A binder for this site has to cover exposed aromatic and aliphatic side chains while accommodating the acidic and basic groups scattered among them. Burying nonpolar surface is favorable, but taking water away from a charge is costly unless a partner replaces it. The target is a halobacterial protein of the polyketide cyclase / dehydrase and lipid transport family.

Target sequence: MDRLVVDTVVYRPAEEVFTFLREFPGYANYSEYLERVDELDAEAGEQARYALRFSWWKLDYTARSVVTAVDEDERIEWELLGDFDAGGRWLVAERETPAGAPEWAETATAVRFEVEYAPETAHSGLVDLPRLVSLDWVIEKAKPLVEREARTVVERAAADLEGRARSVDLTVRTGADAADSAFPPEEKA

The starting design, a 63-residue minibinder: RRQHIDFPPEERIFVAAFMILRPIYEDYMARNPGEEDSEDARLLTALVRAMEATYEEMVERNQ

A model of the two together, with the target as the first chain:
């Protein structure tokens, strides 16, 4: 399993941040690729399921997911259903306000988004390539775009949570760099 | 804008992969103007062209 880990700080209480992250249909307000999120009907005793409709250019794709565990104000676990072997979690924890925080910040909440996925599932969607192209090479080319898009989404969400716009400090780790990542992230002395 | 199409499962995985790869290609080329002949650029272009051709065949097959 490979991992992608995204860390940031939001300057609102952890409970407010968690409530925001729990409202999955609202995610569509922050991403140009995610058109809508629908909660699917569940039979008695079934876990909550969602349909996430992505749309870009002439392409449409609907991912289905299930929430597998919730620790209120701390953690949301989820898995994708069907096409991909992937899952992950949101992690939320109050932390000490970092040195670079805005002057108006009174509290700080660490937020982590983790994705775990099987590389062979991602590879099955590619055509045969020239012999020097690998999944790792594609991932290397993707990093700048992923970081830019993640920053855009997080800045929009943080602005709604905090009531004012700012640049965000966002850390994206993949592969070996994502392994052994502590949460909350280690504070600098 | 194309008509919405319900693809079979293995073709849905391809659509997801293409939806991810095409913006990566566009971003790479925008960041590296004038480098169309580099090995990385040629490999990305070849991959995107193959995926575009495959997608067109999938659309025809499912309409």
């Amino acid at each position: 399993m490979d991992r992608l880990v995204v860390d940031t700080v939001v300057y609102r209480p952890a409970e407010e941040v968690f409530t925001f992250l729990r409202e999955f249909p609202g995610y569509a307000n922050y991403s140009e690729y995610l058109e809508r999120v629908d909660e699917l009907d569940a039979e008695a005793g079934e876990q909550a399921r969602y349909a996430l409709r992505f749309s870009w250019w002439k392409l449409d794709y609907t991912a289905r997911s299930v929430v597998t565990a919730v620790d209120e104000d701390e953690r949301i676990e989820w898995e994708l259903l069907g096409d991909f072997d992937a899952g992950g979690r949101w992690l939320v924890a109050e932390r000490e306000t970092p040195a670079g925080a805005p002057e108006w910040a009174e509290t700080a909440t660490a937020v982590r988004f983790e994705v775990e996925y099987a590389p062979e599932t991602a590879h099955s969607g590619l055509v045969d390539l020239p012999r020097l192209v690998s999944l790792d090479w594609v991932i290397e080319k993707a990093k700048p775009l992923v970081e830019r898009e993640a920053r855009t989404v997080v800045e929009r969400a943080a602005a709604d949570l905090e009531g004012r716009a700012r640049s965000v400090d966002l850390t994206v780790r993949t592969g070996a760099d994502a392994a052994d990542s502590a949460f909350p992230p280690e504070e600098k002395a | 804008r194309r008509q919405h199409i319900d693809f079979p499962p293995e073709e849905r995985i391809f659509v997801a992969a293409f939806m991810i790869l095409r913006p990566i290609y566009e971003d790479y080329m925008a960041r590296n103007p004038g480098e169309e002949d580099s090995e990385d650029a040629r490999l990305l272009t070849a991959l995107v062209r193959a995926m575009e051709a495959t997608y067109e065949e999938m659309v025809e097959r499912n309409q």

All structures and outcomes here are computed, and none is measured.

The binder's first helix lies against the target's Trp56, Leu59, Tyr61, Phe84 and Leu145, with salt bridges to Asp83 and Arg148. Its second helix covers the target's Leu129 and Trp137, and its N-terminal loop reaches the target's Lys58 and Asp60. Each trial changes the template, meaning the best design so far, and is compared with it.

## Trial 1: R12P

The R12P variant is predicted to bind less strongly than the template. Arg12, in the first helix, forms a salt bridge with the target's Asp83. Proline removes the charge and lacks the backbone NH used in helical hydrogen bonds. Either could matter, but the variant has no reliable bound structure to inspect.

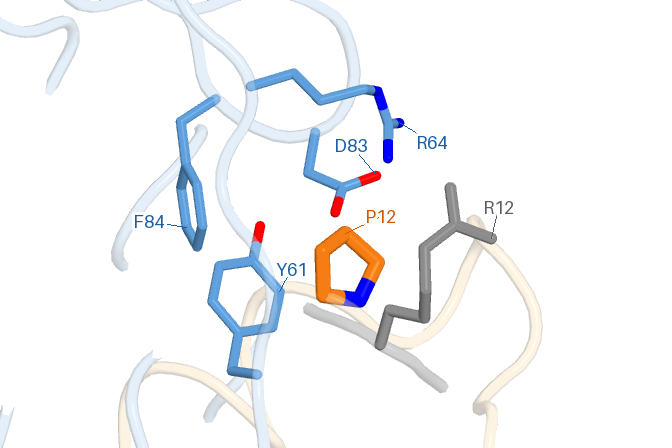
R12P overlaid on the template's pose, with the old side chain gray, the new one orange, and target residues, including Asp83 and Phe84, blue. Each close-up shows one of several predicted models, with close polar atoms joined by dashes; the description keeps to bonds found in a majority of the models.

## Trial 2: H4E+L44P

Predicted affinity following H4E+L44P turns out lower. In the template, loop residue His4 hydrogen bonds to the target's Asp60, and Leu44 rests against the target's Trp137. The variant cannot be placed with confidence; glutamate may repel the aspartate, and proline may distort the second helix.

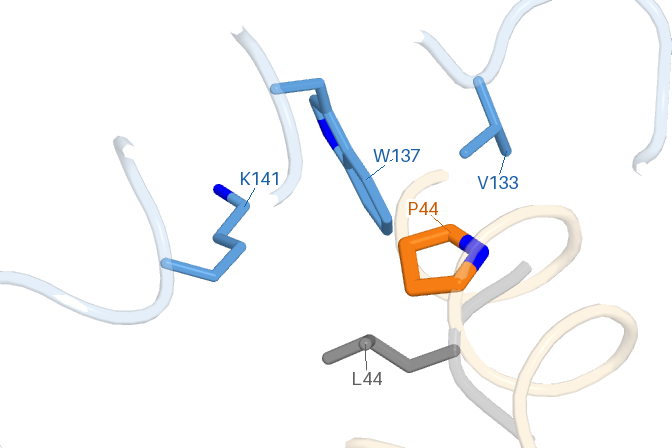
L44P overlaid on the template's pose, near the target's Val133, Trp137 and Lys141.

## Trial 3: A16V+M19V

For A16V+M19V, modelled binding is lower. The binder's Ala16 sits against the target's Tyr61 and Phe84, while its Met19 stretches across the target's Phe54, Trp56, Leu59 and Asp60. Valine could be too bulky at the first position or too short at the second, although the new arrangement is uncertain.

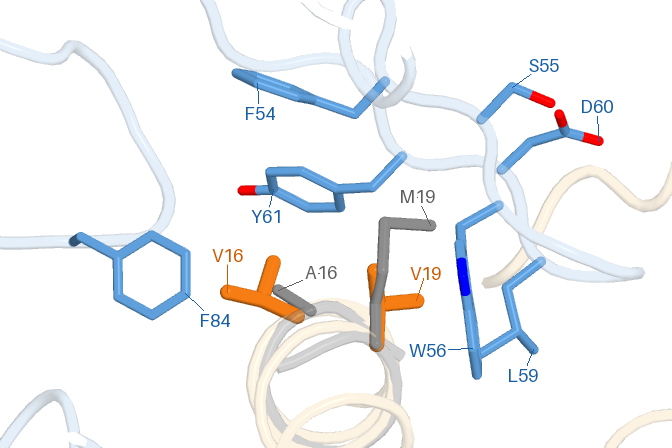
A16V+M19V overlaid on the template's pose, with the target's Phe54, Trp56, Tyr61 and Phe84.

## Trial 4: H4R+L43E

In the prediction, H4R+L43E seems to bind less strongly than the template. Besides replacing the histidine bonded to the target's Asp60, it puts a charge where Leu43 meets the target's Leu132, Val133 and Trp137. No dependable complex emerges, but burying a carboxylate there is a plausible cost.

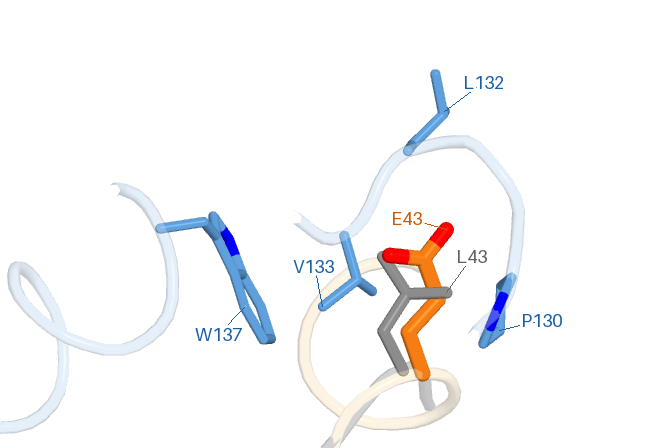
L43E overlaid on the template's pose, beside the target's Leu132, Val133 and Trp137.

## Trial 5: D27E+A50I

Computed affinity following D27E+A50I is lower. The binder's Asp27 touches the target's Leu145 and pairs with its Arg148, whereas Ala50, in the second helix, has no consistent target contact. With the variant's position unresolved, the longer acid and the bulkier isoleucine cannot be judged separately.

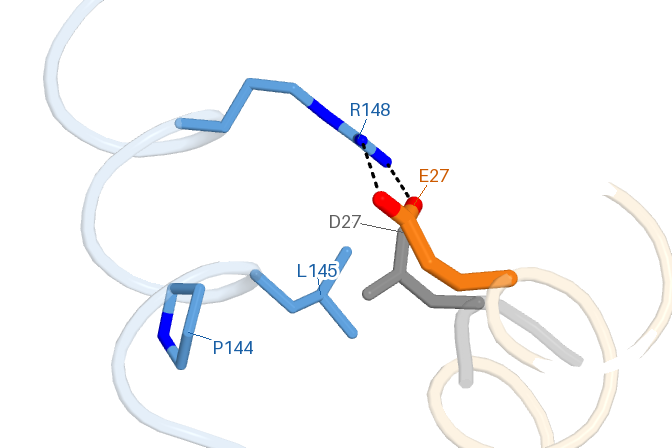
D27E beside the target's Pro144, Leu145 and Arg148.

## Trial 6: I24S

For I24S, predicted binding is lower. Ile24, in the first helix, nestles against the target's Lys141, Ala142 and Leu145. Small, polar serine probably fits this patch poorly, though its contacts cannot be reliably assigned.

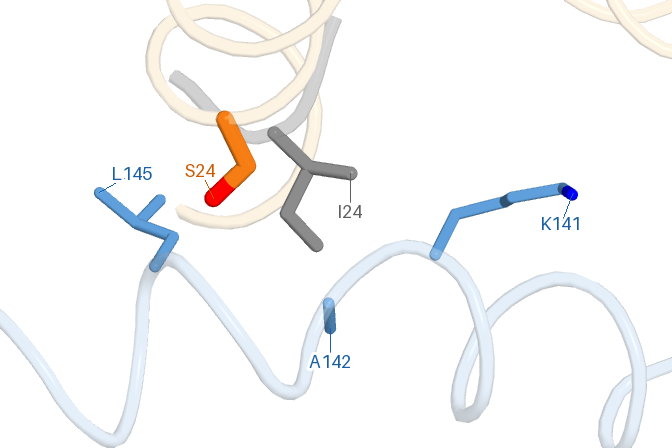
I24S overlaid on the template's pose, facing the target's Lys141, Ala142 and Leu145.

## Trial 7: I13L+M19R

The I13L+M19R variant is expected to bind less strongly than the template. The binder's Ile13 touches the target's Asp83 and Phe84, and leucine keeps its nonpolar character. Arginine in place of Met19 is the likelier problem, since it brings charge to the target's Phe54, Trp56 and Leu59, but no trustworthy structure confirms this.

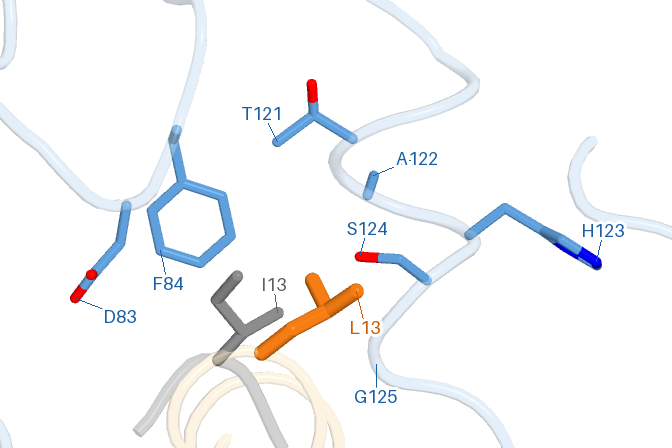
I13L overlaid on the template's pose, near the target's Asp83, Phe84 and Thr121 through Gly125.

## Trial 8: E26D

Predicted affinity following E26D turns out much higher. Glu26, in the first helix, simply leans on the target's Trp56; aspartate, one methylene shorter, hydrogen bonds to it. The shorter chain presumably positions its carboxylate better, with less flexibility to lose.

Elsewhere, the binder's Glu52 reaches the target's Trp57 and its Tyr55 bonds to the backbone of the target's Lys58, while some other contacts lapse. E26D is carried into the new template.

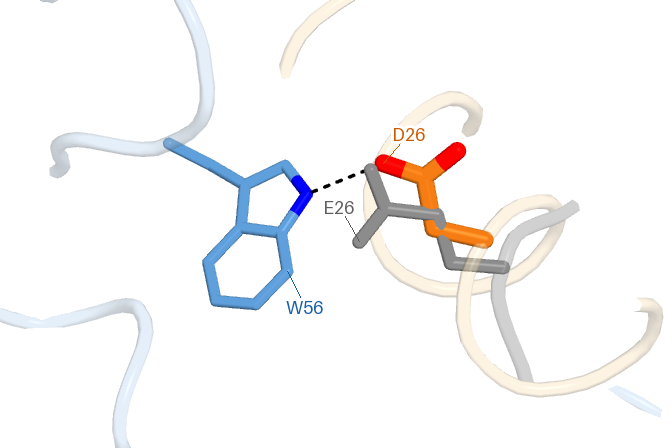
E26D beside the target's Trp56, with the previous binder overlaid on the new pose.

## Trial 9: L44E

For L44E, computed binding is lower. In this template, Leu44 only grazes the target's Trp137 and Leu145. Glutamate does lie against that tryptophan, but the salt bridge from the binder's Asp40 to the target's Lys141 disappears. A second acid one helical turn from Asp40 may disturb this pairing.

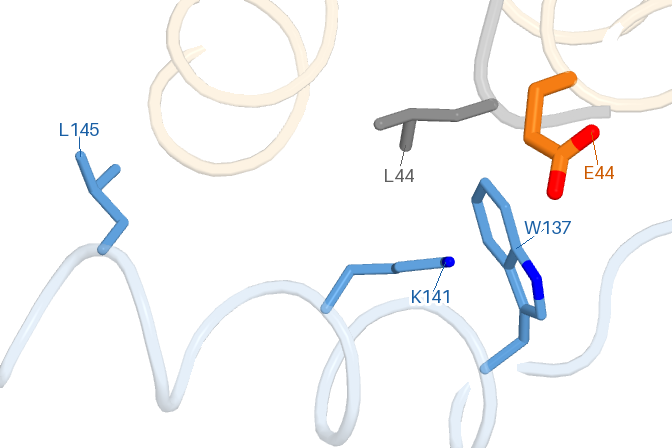
L44E with the target's Trp137, Lys141 and Leu145.

## Trial 10: A16E+R22F

The A16E+R22F variant is predicted to bind far less strongly than the template. The binder's Ala16 faces the target's Tyr61 and Phe84, where a large acid would probably be crowded and poorly hydrated. Its Arg22 lies on the target's Trp56 and Trp57, so phenylalanine could forfeit an attraction between cation and aromatic ring. Without a credible bound structure, both explanations remain open.

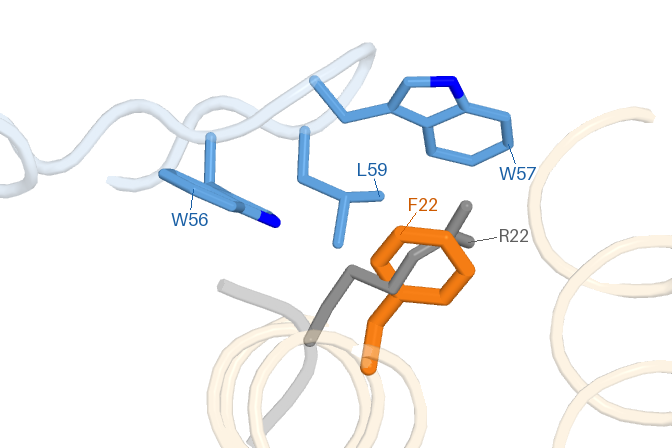
R22F near the target's Trp56, Trp57 and Leu59.

## Trial 11: P23W+D27E

Modelled affinity following P23W+D27E is higher. Pro23, in the first helix, contacts the target's Tyr33 and Trp56. Tryptophan keeps both, hydrogen bonds to the tyrosine, and extends to the target's Leu145, Val146 and Glu149. Removing proline may also steady the helix.

Binder position 27 trades its salt bridge with the target's Arg148 for a hydrogen bond to Tyr33 and contact with Leu145, and its nearby like charge on the target switches from Glu149 to Glu32. Both changes enter the template. D27E also appears in trial 5, with the opposite result, so the outcome of a pair says little about one member.

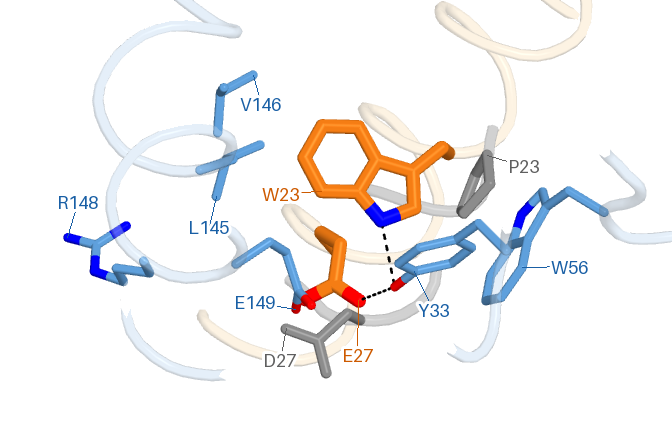
P23W+D27E among the target's Tyr33, Trp56, Leu145 and Arg148.

## Trial 12: F18E+L47M

For F18E+L47M, predicted binding is lower. The binder's Phe18 covers the target's Trp57 and Leu59, and glutamate retains only the leucine. At binder position 47, methionine turns glancing contacts into fuller packing that includes the target's Leu129, Val133 and Trp137. The lost aromatic cover may outweigh this added surface.

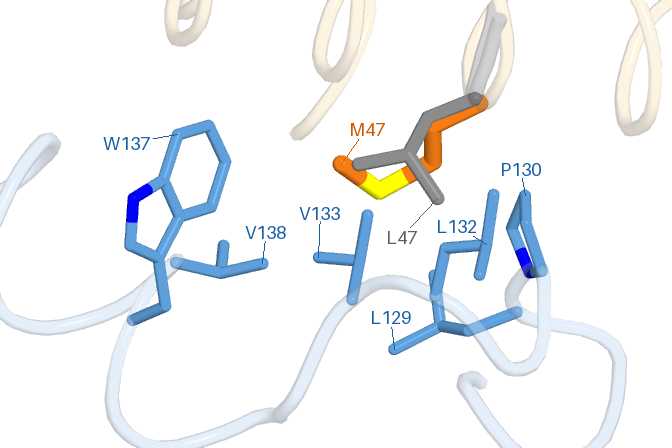
L47M among the target's Leu129, Pro130, Val133, Trp137 and Val138.

## Trial 13: W23M+E56D

In the prediction, W23M+E56D seems to bind more strongly than the template. The binder's Met23 still touches the target's Tyr33, Trp56 and Leu145, without tryptophan's hydrogen bond or further reach. In the second helix, Glu56 scarcely meets the target's Lys58, whereas Asp56 forms a salt bridge with it.

The binder's Glu27 also leaves its hydrogen bond with the target's Tyr33 and settles against the target's Arg148, which no longer has the binder's positive Arg31 close by. Better charge pairing may thus contribute. Both changes join the template.

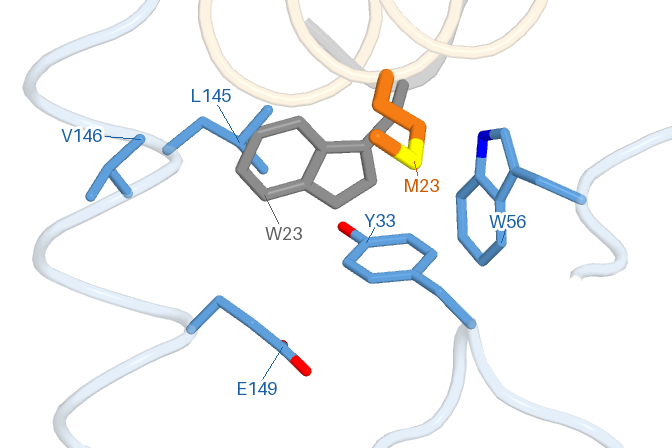
W23M with the target's Tyr33, Trp56, Leu145, Val146 and Glu149.

## Trial 14: R12H+L47I

Computed affinity following R12H+L47I turns out lower. At binder position 12, the shorter, mostly neutral histidine only brushes the target's Tyr61 and Asp83, and the salt bridge is gone. Position 47 shifts from the target's Leu129 to its Trp137. Together with trial 1, this suggests that the charge pair matters.

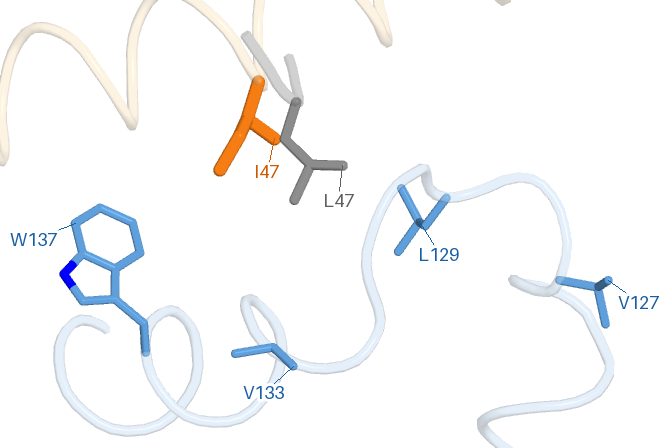
L47I near the target's Val127, Leu129, Val133 and Trp137.

## Trial 15: M51F

For M51F, predicted binding is roughly steady. Met51, in the second helix, touches the target's Leu126, while phenylalanine finds no lasting partner. That contact apparently contributes little, or small shifts elsewhere compensate. The template keeps methionine.

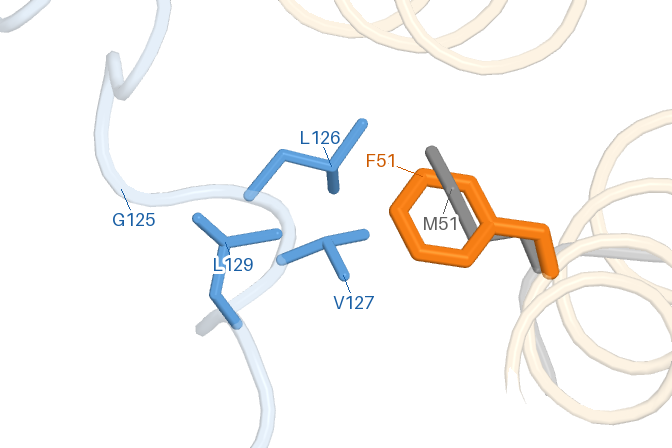
M51F beside the target's Gly125, Leu126, Val127 and Leu129.

## Trial 16: Q3M+I24W

The Q3M+I24W variant is expected to bind less strongly than the template. Loop position 3 loses a marginal contact with the target's Asp60. Tryptophan at binder position 24 exchanges the target's Ala142 for Leu145 and bonds to the backbone of its Lys141. Meanwhile, the binder's Arg2 loses its salt bridges to the target's Glu35 and Asp60, which may cost more than the new bond repays.

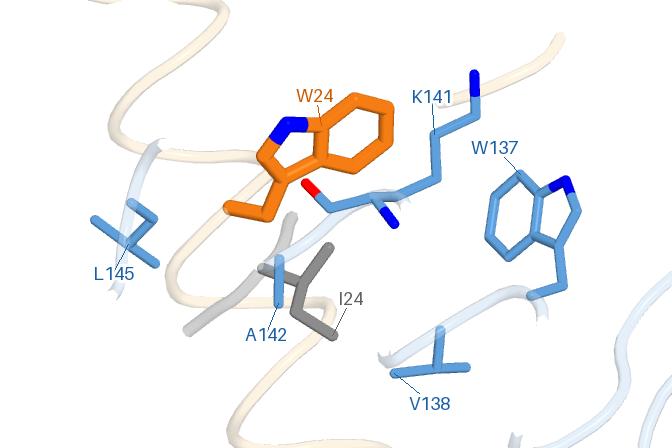
I24W with the target's Trp137, Lys141, Ala142 and Leu145.

## Trial 17: R22W+Y28E

Modelled affinity following R22W+Y28E is lower. At binder position 22, tryptophan contacts the target's Trp56 and Trp57, as arginine does. At position 28, glutamate forms a salt bridge with the target's Lys141, which tyrosine hardly reaches. However, the binder's Arg2 and Arg12 lose their bridges to the target's Glu35 and Asp83, respectively. These losses may outweigh the gains, which include new contacts from the binder's His4.

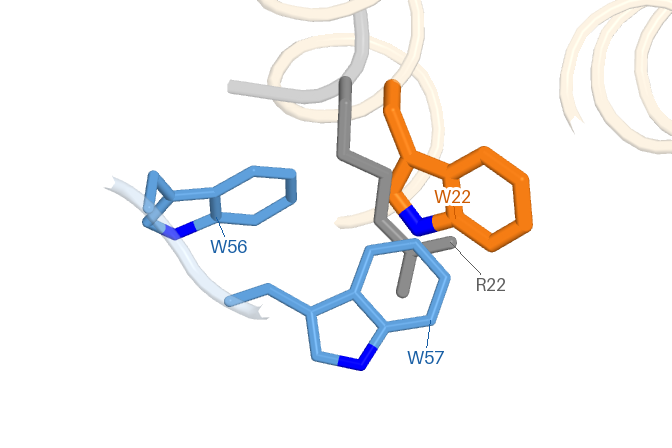
R22W against the target's Trp56 and Trp57.

## Trial 18: F14H+M23I

For F14H+M23I, predicted binding is lower. The binder's Phe14 rests on the target's Val127, whereas histidine only skims the nearby loop. Isoleucine at binder position 23 retains methionine's partners, so those contacts do not explain the result. Weaker loop packing might, as might the lost salt bridges of the binder's Arg2 and the separation of its Phe18 from the target's Trp57.

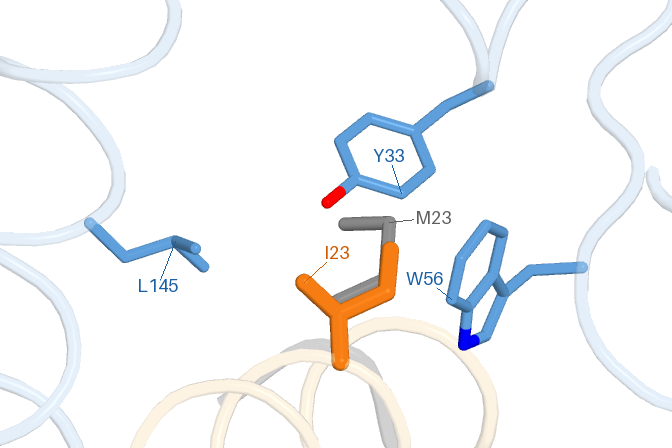
M23I among the target's Tyr33, Trp56 and Leu145.

## What the target wants from a binder

The best design overall comes from trial 13. It carries P23M+E26D+D27E+E56D relative to the start and is predicted to bind far more strongly, with a confidently modelled interface.

Final sequence: RRQHIDFPPEERIFVAAFMILRMIYDEYMARNPGEEDSEDARLLTALVRAMEATYDEMVERNQ

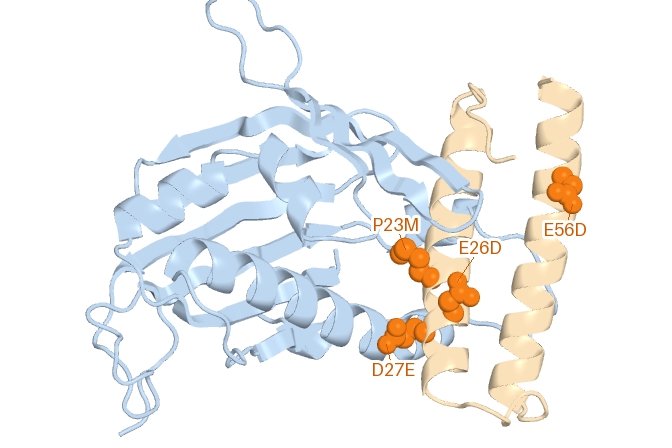
The final complex, with the target pale blue, the binder pale orange, and side chains that differ from the start as orange spheres.

The predictions favor a nonpolar face on the binder's first helix: small Ala16 against the target's Tyr61 and Phe84, aromatic Phe18 over its Trp57 and Leu59, and long, flexible Met19 and Met23 around its Trp56. The binder's Ile24 fares better than small serine or, in a paired change, bulky tryptophan. On the second helix, Leu43 and Leu44 cover the target's Trp137, while position 51 tolerates phenylalanine.

Around this face, the predictions favor charged groups with suitable reach. The clearest case is the binder's Asp26, which hydrogen bonds to the target's Trp56. Salt bridges join the binder's Arg12, Glu27, Asp40 and Asp56 to the target's Asp83, Arg148, Lys141 and Lys58, respectively, and the binder's Arg2 pairs with the target's Glu35 and Asp60.

They disfavor proline at helical binder positions 12 and 44, charges at 16, 18, 19, 43 and 44, and aromatic replacements for Arg22, although most of these preferences rest on paired changes. Added contact at one position is not enough, so each change has to be judged by what the whole interface retains.